Biochemist: A phenylalanine sits on a strand in the binding site of our target, a dinitrogenase iron-molybdenum cofactor biosynthesis domain-containing protein from Bacteroidales. The binder is a nanobody, numbered sequentially rather than by an antibody scheme.

Target: MYRIAIASSNGENVDLHFAQAASFLIYEITKDGVDFIDDRPVVLPEKEHVHNEENMDAVIELLNDCVAVFVLKIGMRSSRQLYARGLKSFEVSYPLHHIFRTLVDNLQRGKIKVL

Starting nanobody: QVQLVESGGGLVQAGGSLRLSCAVSGRIFRGSSIGWFRQAPGKEREFVAGIIWPFNTTYVADSAKGRFTISRDNAKNSVYLQMDSLKPEDTALYYCAAGRRVYDDDVVKAENYDYWGQGTQVTVSS

Predicted starting complex, target first:
């Protein structure tokens, strides 16, 4: 089993850019299905001259129990920073239930990695 | 604390209508599946209607199909059960429940619900 983060405004579709997500929905994927864990708000200390490194550390810590994040769009630099910390990013526009069906089916087939 | 609060119950004549409301704590509302169950005296608790979130799919028990409609109001963190063409057999204590399982049709099973309201009484007179 593993956890994923979803950038969604309505809990139905992946519809948010990574940098614009005010919170992430956290789900646990098992071979038996999907459980909702939490809705985790992003708290960003904005500073005029701080590069995005501080913001990325906060998001990485927020998602430290996740293996993947699903977003509508993410910049290449942000994606690389997440990947360096073991968090894969996926750009999708699917409904959440399509993502869930795919991930559960993969686990049932013995594929333990996300996608 | 997660809380679910039902309202809208009451006494109504057969053929009448009622709308039940379930206010859900905002922390879990957006990601949880919500179900309505009912229990009449001397009977087992039974599923009435539910929303499988995020599938946005509704289920309505056969005994209520065509008469009851379930819906969500995201602005008010609420779920509604519109009950039309009420029958004396619908007399029961109606419970709202929220569950973390958000994958398949297990929404009809009470054991998949982690949080329960205290219930609102619906009484349908003939």
């Amino acid at each position: 089993m593993y956890r994923i983060a979803i950038a969604s405004s309505n809990g139905e579709n992946v519809d948010l850019h990574f940098a614009q997500a005010a919170s992430f929905l956290i789900y646990e994927i098992t071979k038996d299905g999907v459980d909702f864990i939490d809705d985790r708000p992003v708290v960003l200390p904005e500073k005029e001259h701080v590069h995005n490194e501080e913001n990325m550390d906060a998001v990485i810590e927020l998602l430290n129990d996740c293996v993947a994040v699903f977003v509508l769009k993410i910049g290449m630099r942000s994606s690389r920073q997440l990947y360096a910390r073991g968090l894969k990013s996926f750009e999708v526009s699917y409904p959440l239930h399509h993502i869930f069906r795919t991930l559960v089916d993969n686990l049932q087939r013995g594929k333990i990695k996300v996608l | 604390q997660v809380q679910l609060v039902e309202s809208g119950g009451g006494l109504v004549q057969a053929g009448g209508s009622l709308r039940l409301s379930c206010a859900v704590s905002g922390r879990i509302f957006r990601g949880s599946s919500i179900g309505w169950f009912r229990q009449a005296p001397g009977k087992e608790r039974e599923f009435v209607a539910g929303i499988i979130w995020p599938f946005n799919t509704t289920y309505v028990a056969d005994s209520a199909k065509g008469r009851f409609t379930i819906s969500r109001d995201n602005a008010k963190n609420s779920v509604y059960l519109q009950m039309d063409s009420l029958k004396p057999e619908d007399t029961a204590l109606y419970y709202c429940a929220a569950g973390r399982r958000v994958y398949d049709d297990d929404v009809v099973k009470a054991e998949n619900y982690d949080y329960w309201g205290q219930g609102t009484q619906v009484t349908v007179s003939s």

How do they meet?

Structural biologist: All structures and binding effects here are computed predictions, not laboratory measurements. That phenylalanine, target F36, lies against binder I28. Nearby in CDR1, R27 and R30 form salt bridges with target D38 and D39. CDR2 meets the target's G11–E12 loop and a helix, while CDR3 pairs with the backbone of target V34 and F36. Each variant is compared with the parent, meaning the best design so far.

Biochemist: Would R30V+G31S+R100I be expected to bind less well than the start?

Structural biologist: Yes, much weaker binding is predicted, and no reliable pose emerges. In the parent, R30 hydrogen-bonds to target S23 and rests on target L25, besides making its salt bridge. Valine lacks both the reach and the charge, though any of the three substitutions could contribute.

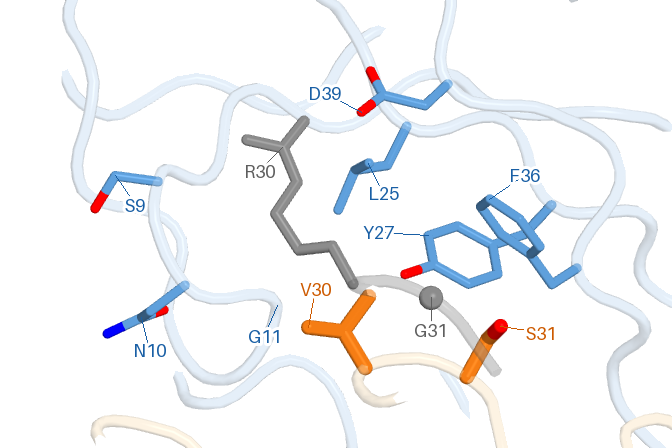
R30V and G31S near target L25, F36 and D39, with old side chains gray, new ones orange and target residues blue. Only one of the repeated predictions is pictured each time, with dashes for its possible hydrogen bonds; a bond that most other predictions lack is treated as absent in the text.

Biochemist: Does W53A+P54A+Y103S leave binding intact?

Structural biologist: Yes, and it improves predicted binding, so this becomes the parent. In CDR2, A53 gives up most of tryptophan's contact with target G11 and E12. In CDR3, S103 loses tyrosine's packing against the target's strand and helix. But A54 stays against target L96 and F100 and adds backbone hydrogen bonds with target G11 and H97. Binder R72, in the framework, gains a salt bridge with target E12, and binder V102 reaches target F100. Replacing proline frees a backbone NH, and smaller side chains may allow closer seating, but the effects cannot be separated.

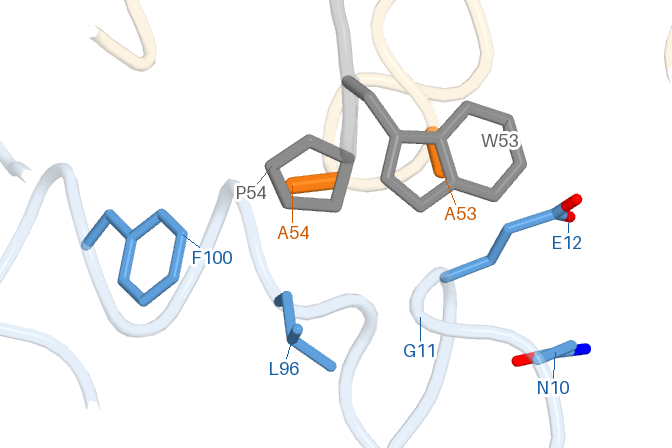
W53A and P54A beside target G11, E12, L96 and F100.

Biochemist: Should R30I+G31L+S32Q be avoided?

Structural biologist: Yes, predicted binding drops sharply, with no dependable placement. The parent's R30 now also hydrogen-bonds to the backbone of target S8 and S9, which an isoleucine side chain cannot do. Its neighbours G31 and S32 only brush target F36, and enlarging them may crowd the loop.

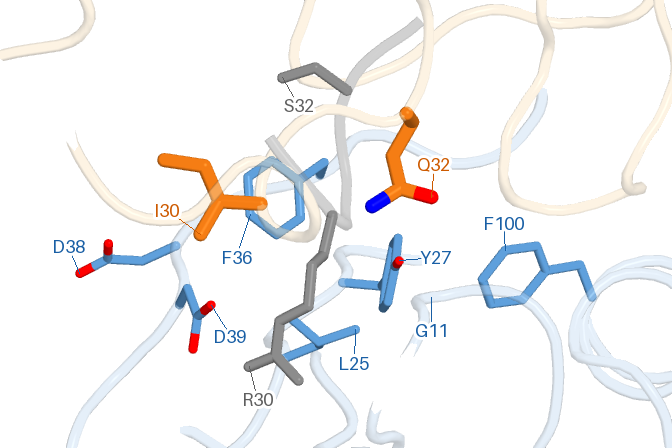
R30I and S32Q overlaid on the parent's pose, near target L25, F36 and D39.

Biochemist: Does R100M weaken or strengthen the association?

Structural biologist: It does neither in the model, and the parent stays. Either residue at this CDR3 position lies against target F36 and makes a backbone hydrogen bond with it. Methionine presumably stands in for arginine's hydrocarbon stem, so the charge seems dispensable.

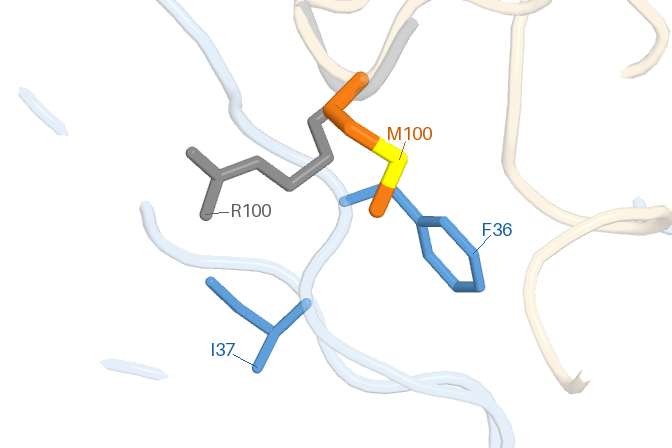
R100M beside target F36 and I37.

Biochemist: Is G31I an upgrade or a downgrade?

Structural biologist: A large predicted downgrade, leaving the pose uncertain. Binder G31 only grazes target Y27 and F36, but little contact need not mean spare room. Glycine may fit a tight space or allow a backbone shape that branched isoleucine resists.

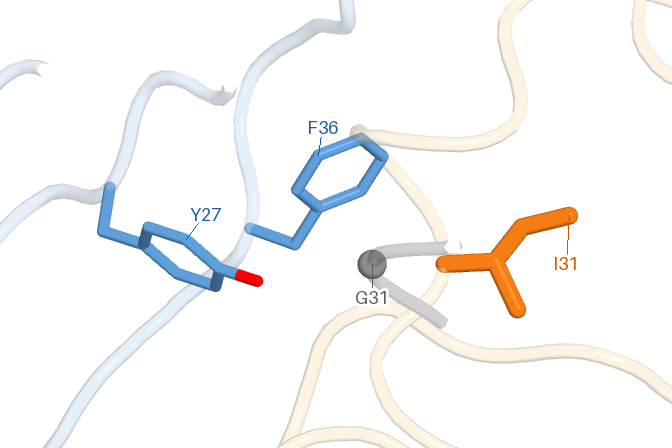
G31I overlaid on the parent's pose, near target Y27 and F36.

Biochemist: Does R30I+S32Y+A54Y strengthen the binder's hold?

Structural biologist: No, modelled binding gets far weaker. Without a trustworthy pose, I can only reason from the parent. R30's polar side chain is gone, and bulky rings replace small residues facing target F36 and the L96–F100 patch, where they may not fit.

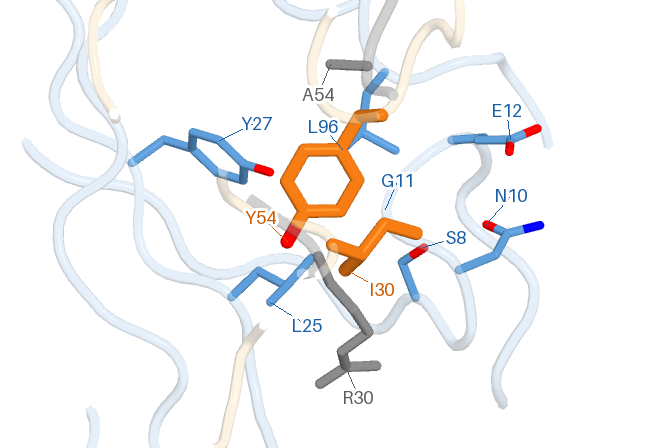
A54Y and R30I overlaid on the parent's pose, near target G11, L25 and L96.

Biochemist: Would R30E+A54L+R101K be predicted to bind less well than the parent?

Structural biologist: Yes, far weaker binding is expected, and the placement is again unresolved. Glutamate puts a negative charge where binder R30 pairs with target D39, which suggests repulsion. Leucine may crowd CDR2, while lysine could in principle keep binder R101's salt bridge with target D35. Their separate costs are unknown.

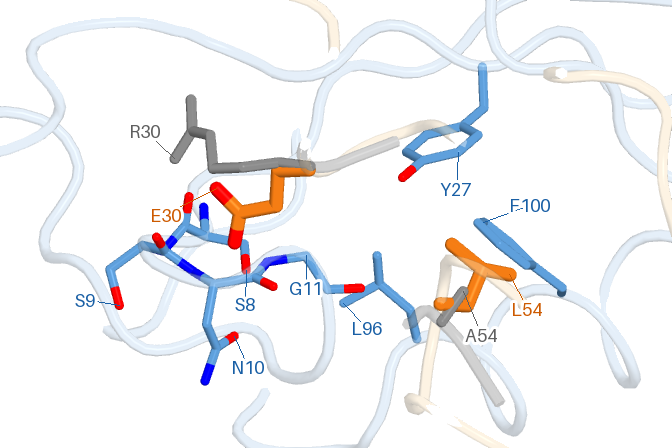
R30E and A54L overlaid on the parent's pose, near target S8, G11, L96 and F100.

Biochemist: Does G26S+G31R leave binding intact?

Structural biologist: No, it severely impairs predicted binding. Binder position 26 loses its faint contact with target D39, and R31 merely skims target F36 and I37. The binder shifts: its F55 settles on target N10, G11 and L25, while its R30 loses target S8, S23 and L25. The added arginine apparently cannot make up for the displaced one.

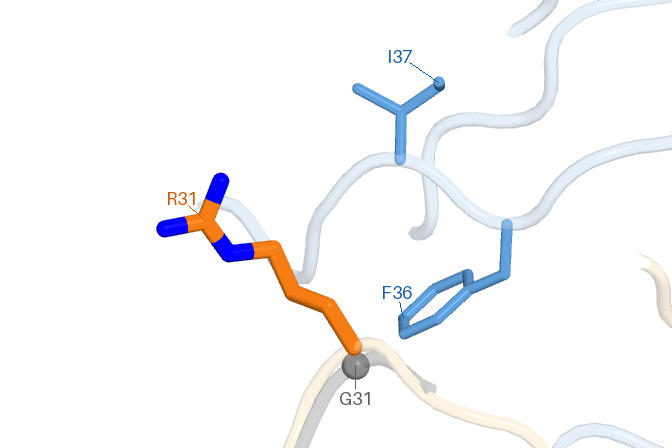
G31R near target F36 and I37, with the parent overlaid on the variant's pose.

Biochemist: Should R30E+G31F be avoided?

Structural biologist: Yes, computed binding falls steeply, and the nanobody docks differently. E30 lies against target F36 instead of making arginine's hydrogen bonds and salt bridge, and F31 finds no lasting partner. Charge reversal and added bulk may both disfavor the parent's arrangement.

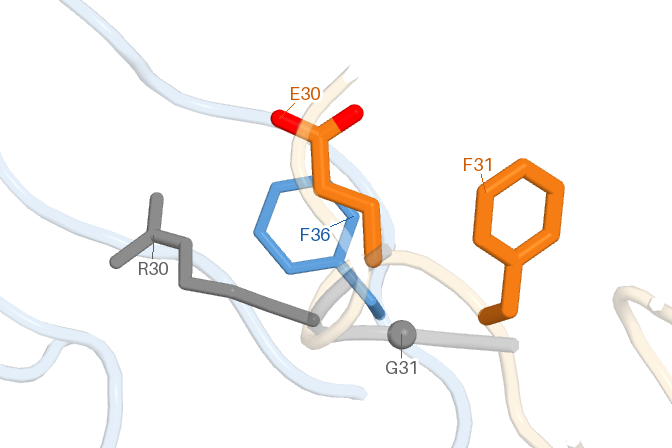
R30E+G31F near target F36, with the parent overlaid on the variant's pose.

Biochemist: Does V102A weaken or strengthen the association?

Structural biologist: It weakens it in the prediction. Alanine keeps the backbone hydrogen bond with target V34 and still touches target Y27 and V34, but no longer reaches target F100. Valine's methyl groups probably fill a hydrophobic space between strand and helix.

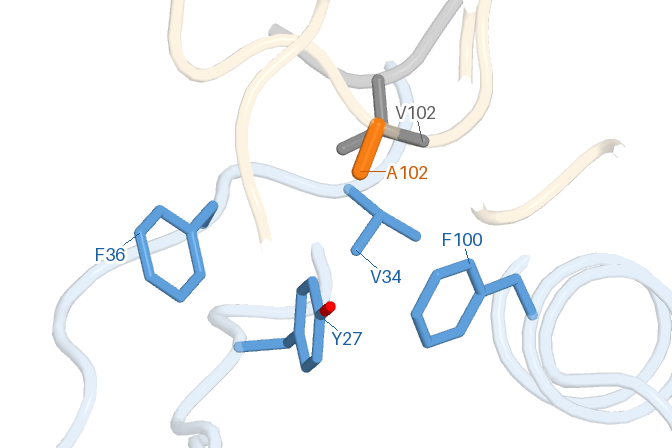
V102A among target Y27, V34, F36 and F100.

Biochemist: Is G31Y an upgrade or a downgrade?

Structural biologist: A predicted downgrade. Tyrosine makes far more contact than glycine, lying against target G11, L25, F36 and D39. However, binder R30 loses its hydrogen bonds to target S8 and S23 and its contact with target L25. The ring seems to compete for space that arginine uses better.

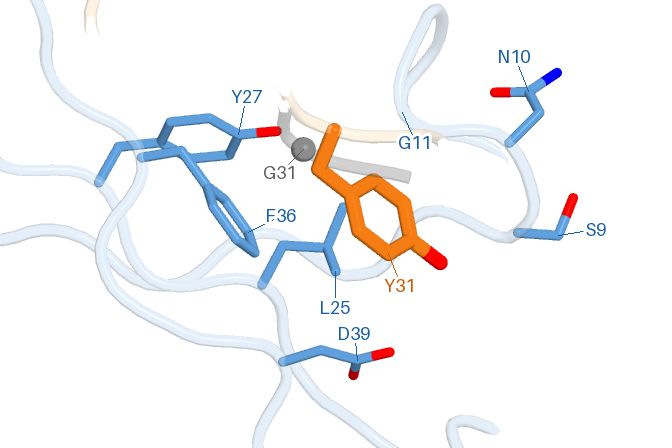
G31Y near target G11, L25, F36 and D39.

Biochemist: Does S32A strengthen the binder's hold?

Structural biologist: Yes, it strengthens modelled binding and is carried forward. Serine and alanine both make only glancing contact with target F36, so the contacts do not explain the gain. Shedding a hydroxyl may suit that nonpolar neighbour or the shape of CDR1.

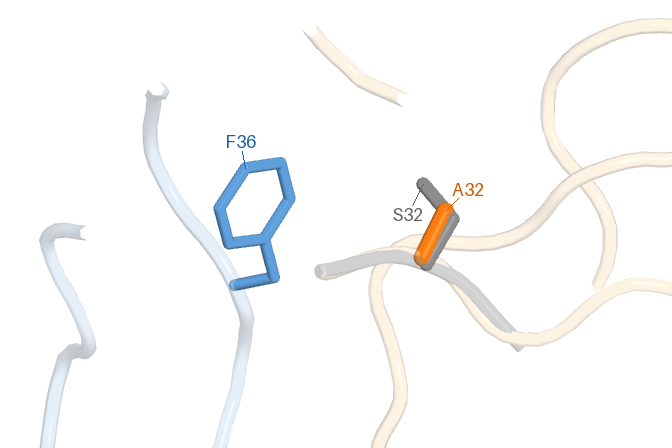
S32A beside target F36.

Biochemist: Would G31L+V102A be expected to bind less well than this new parent?

Structural biologist: Yes, much weaker binding is predicted. L31 has no consistent target contact, and A102 retains the backbone bond with target V34 but none of valine's packing. The pose moves, bringing binder F29 onto target N10, G11 and L25 and taking binder R27 off target D39 and P41. Both positions are sensitive individually, so both probably contribute.

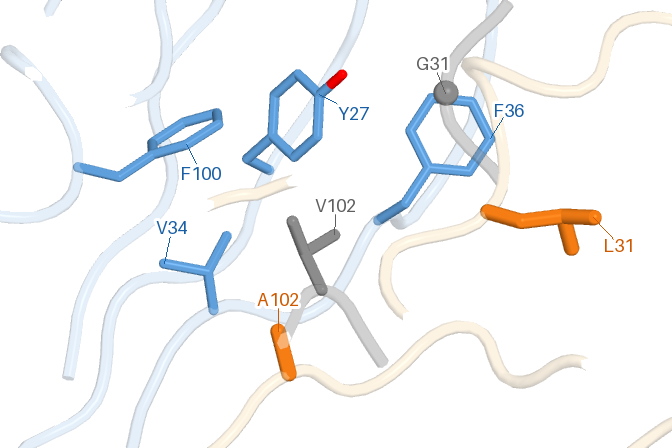
G31L+V102A near target Y27, V34, F36 and F100.

Biochemist: Does I28T+R30T leave binding intact?

Structural biologist: No, predicted binding suffers greatly. T28 still rests on target F36, and T30 touches target N10 and L25. What disappears is arginine's bonding to target S8, S9, S23 and D39. That lost polar network is the likelier cause, although I28T may share the cost.

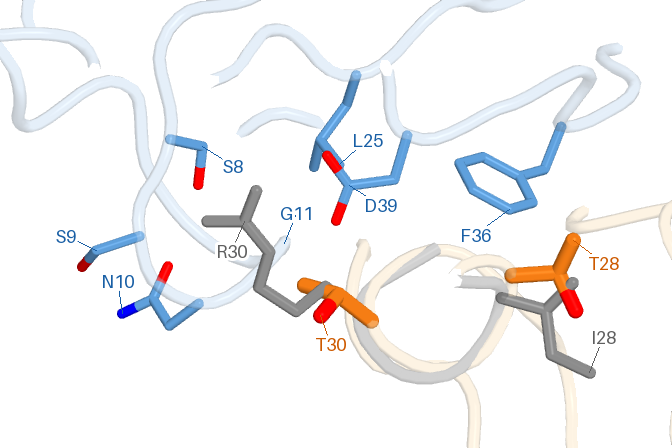
I28T+R30T near target S8, N10, L25, F36 and D39.

Biochemist: Should I28P+R30Y+N56S be avoided?

Structural biologist: Yes, computed binding drops a long way. P28 has less contact with target F36, and Y30 covers target N10, G11 and L25 without arginine's polar bonds. In CDR2, S56 gains a hydrogen bond to target E12, but binder A54 loses target L96, and binder R72 loses a bond to the backbone of target N10. Any benefit from serine appears outweighed.

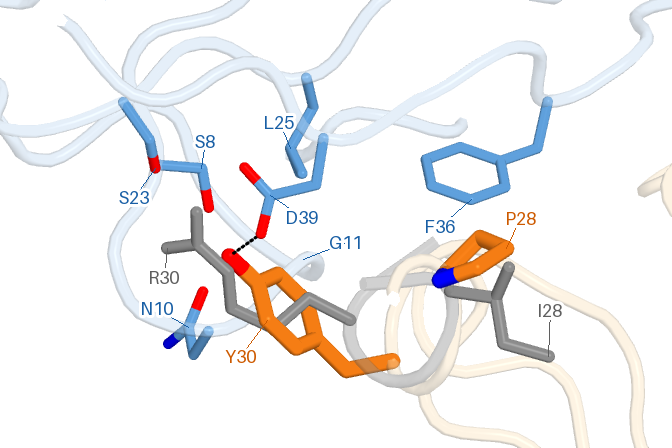
I28P and R30Y near target N10, S23, L25, F36 and D39.

Biochemist: Does I28L+V108Y weaken or strengthen the association?

Structural biologist: It strengthens it in the model, and both substitutions are kept. L28 touches target F36 less than isoleucine does, and CDR3 position 108 has no persistent target contact before or after. Binder R30 gains packing with target N10, while binder R27 loses packing with target D39 and P41. These contacts offer no clear explanation, and neither substitution can take sole credit.

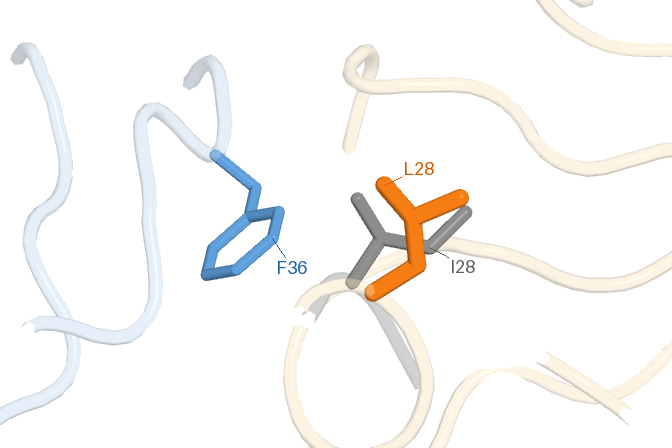
I28L beside target F36.

Biochemist: Which design comes out best overall?

Structural biologist: The one carrying I28L+S32A+W53A+P54A+Y103S+V108Y. It is predicted to bind far better than the start, with a confidently modelled interface.

Its sequence is: QVQLVESGGGLVQAGGSLRLSCAVSGRLFRGASIGWFRQAPGKEREFVAGIIAAFNTTYVADSAKGRFTISRDNAKNSVYLQMDSLKPEDTALYYCAAGRRVSDDDVYKAENYDYWGQGTQVTVSS

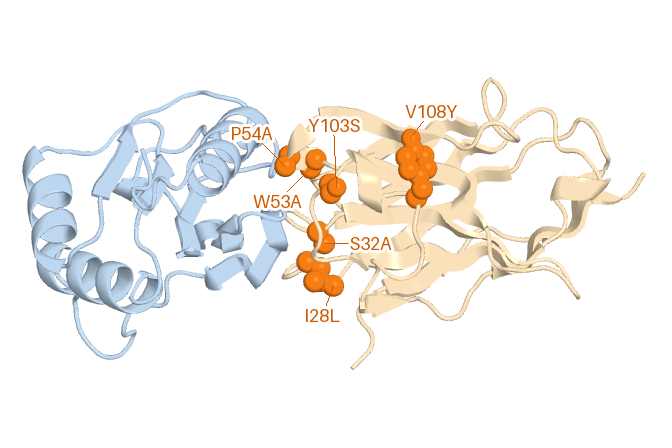
The whole final complex, with the target pale blue, the binder pale orange and side chains that differ from the start as orange spheres.

Biochemist: So what does this target want from a binder?

Structural biologist: The predictions favor a long, positive hydrogen-bond donor at binder position 30, where arginine reaches target S8, S23 and D39, with glycine beside it at 31. In CDR3, they favor backbone pairing with target F36 and V34 through positions 100 and 102. Position 100 accepts arginine or methionine, whereas 102 prefers valine's hydrophobic bulk to alanine. Binder R27, R72 and R101 meet the acidic target D38, E12 and D35, though their individual worth is untested.

The model also favors alanine at binder position 32, small residues at 53, 54 and 103 as a group, with A54 against the target helix, and L28 with Y108 as a pair. It argues against enlarging G31, trimming V102 or replacing R30, although R30 is only ever changed alongside other residues. Extra packing that dislodges that arginine is predicted to be a poor trade.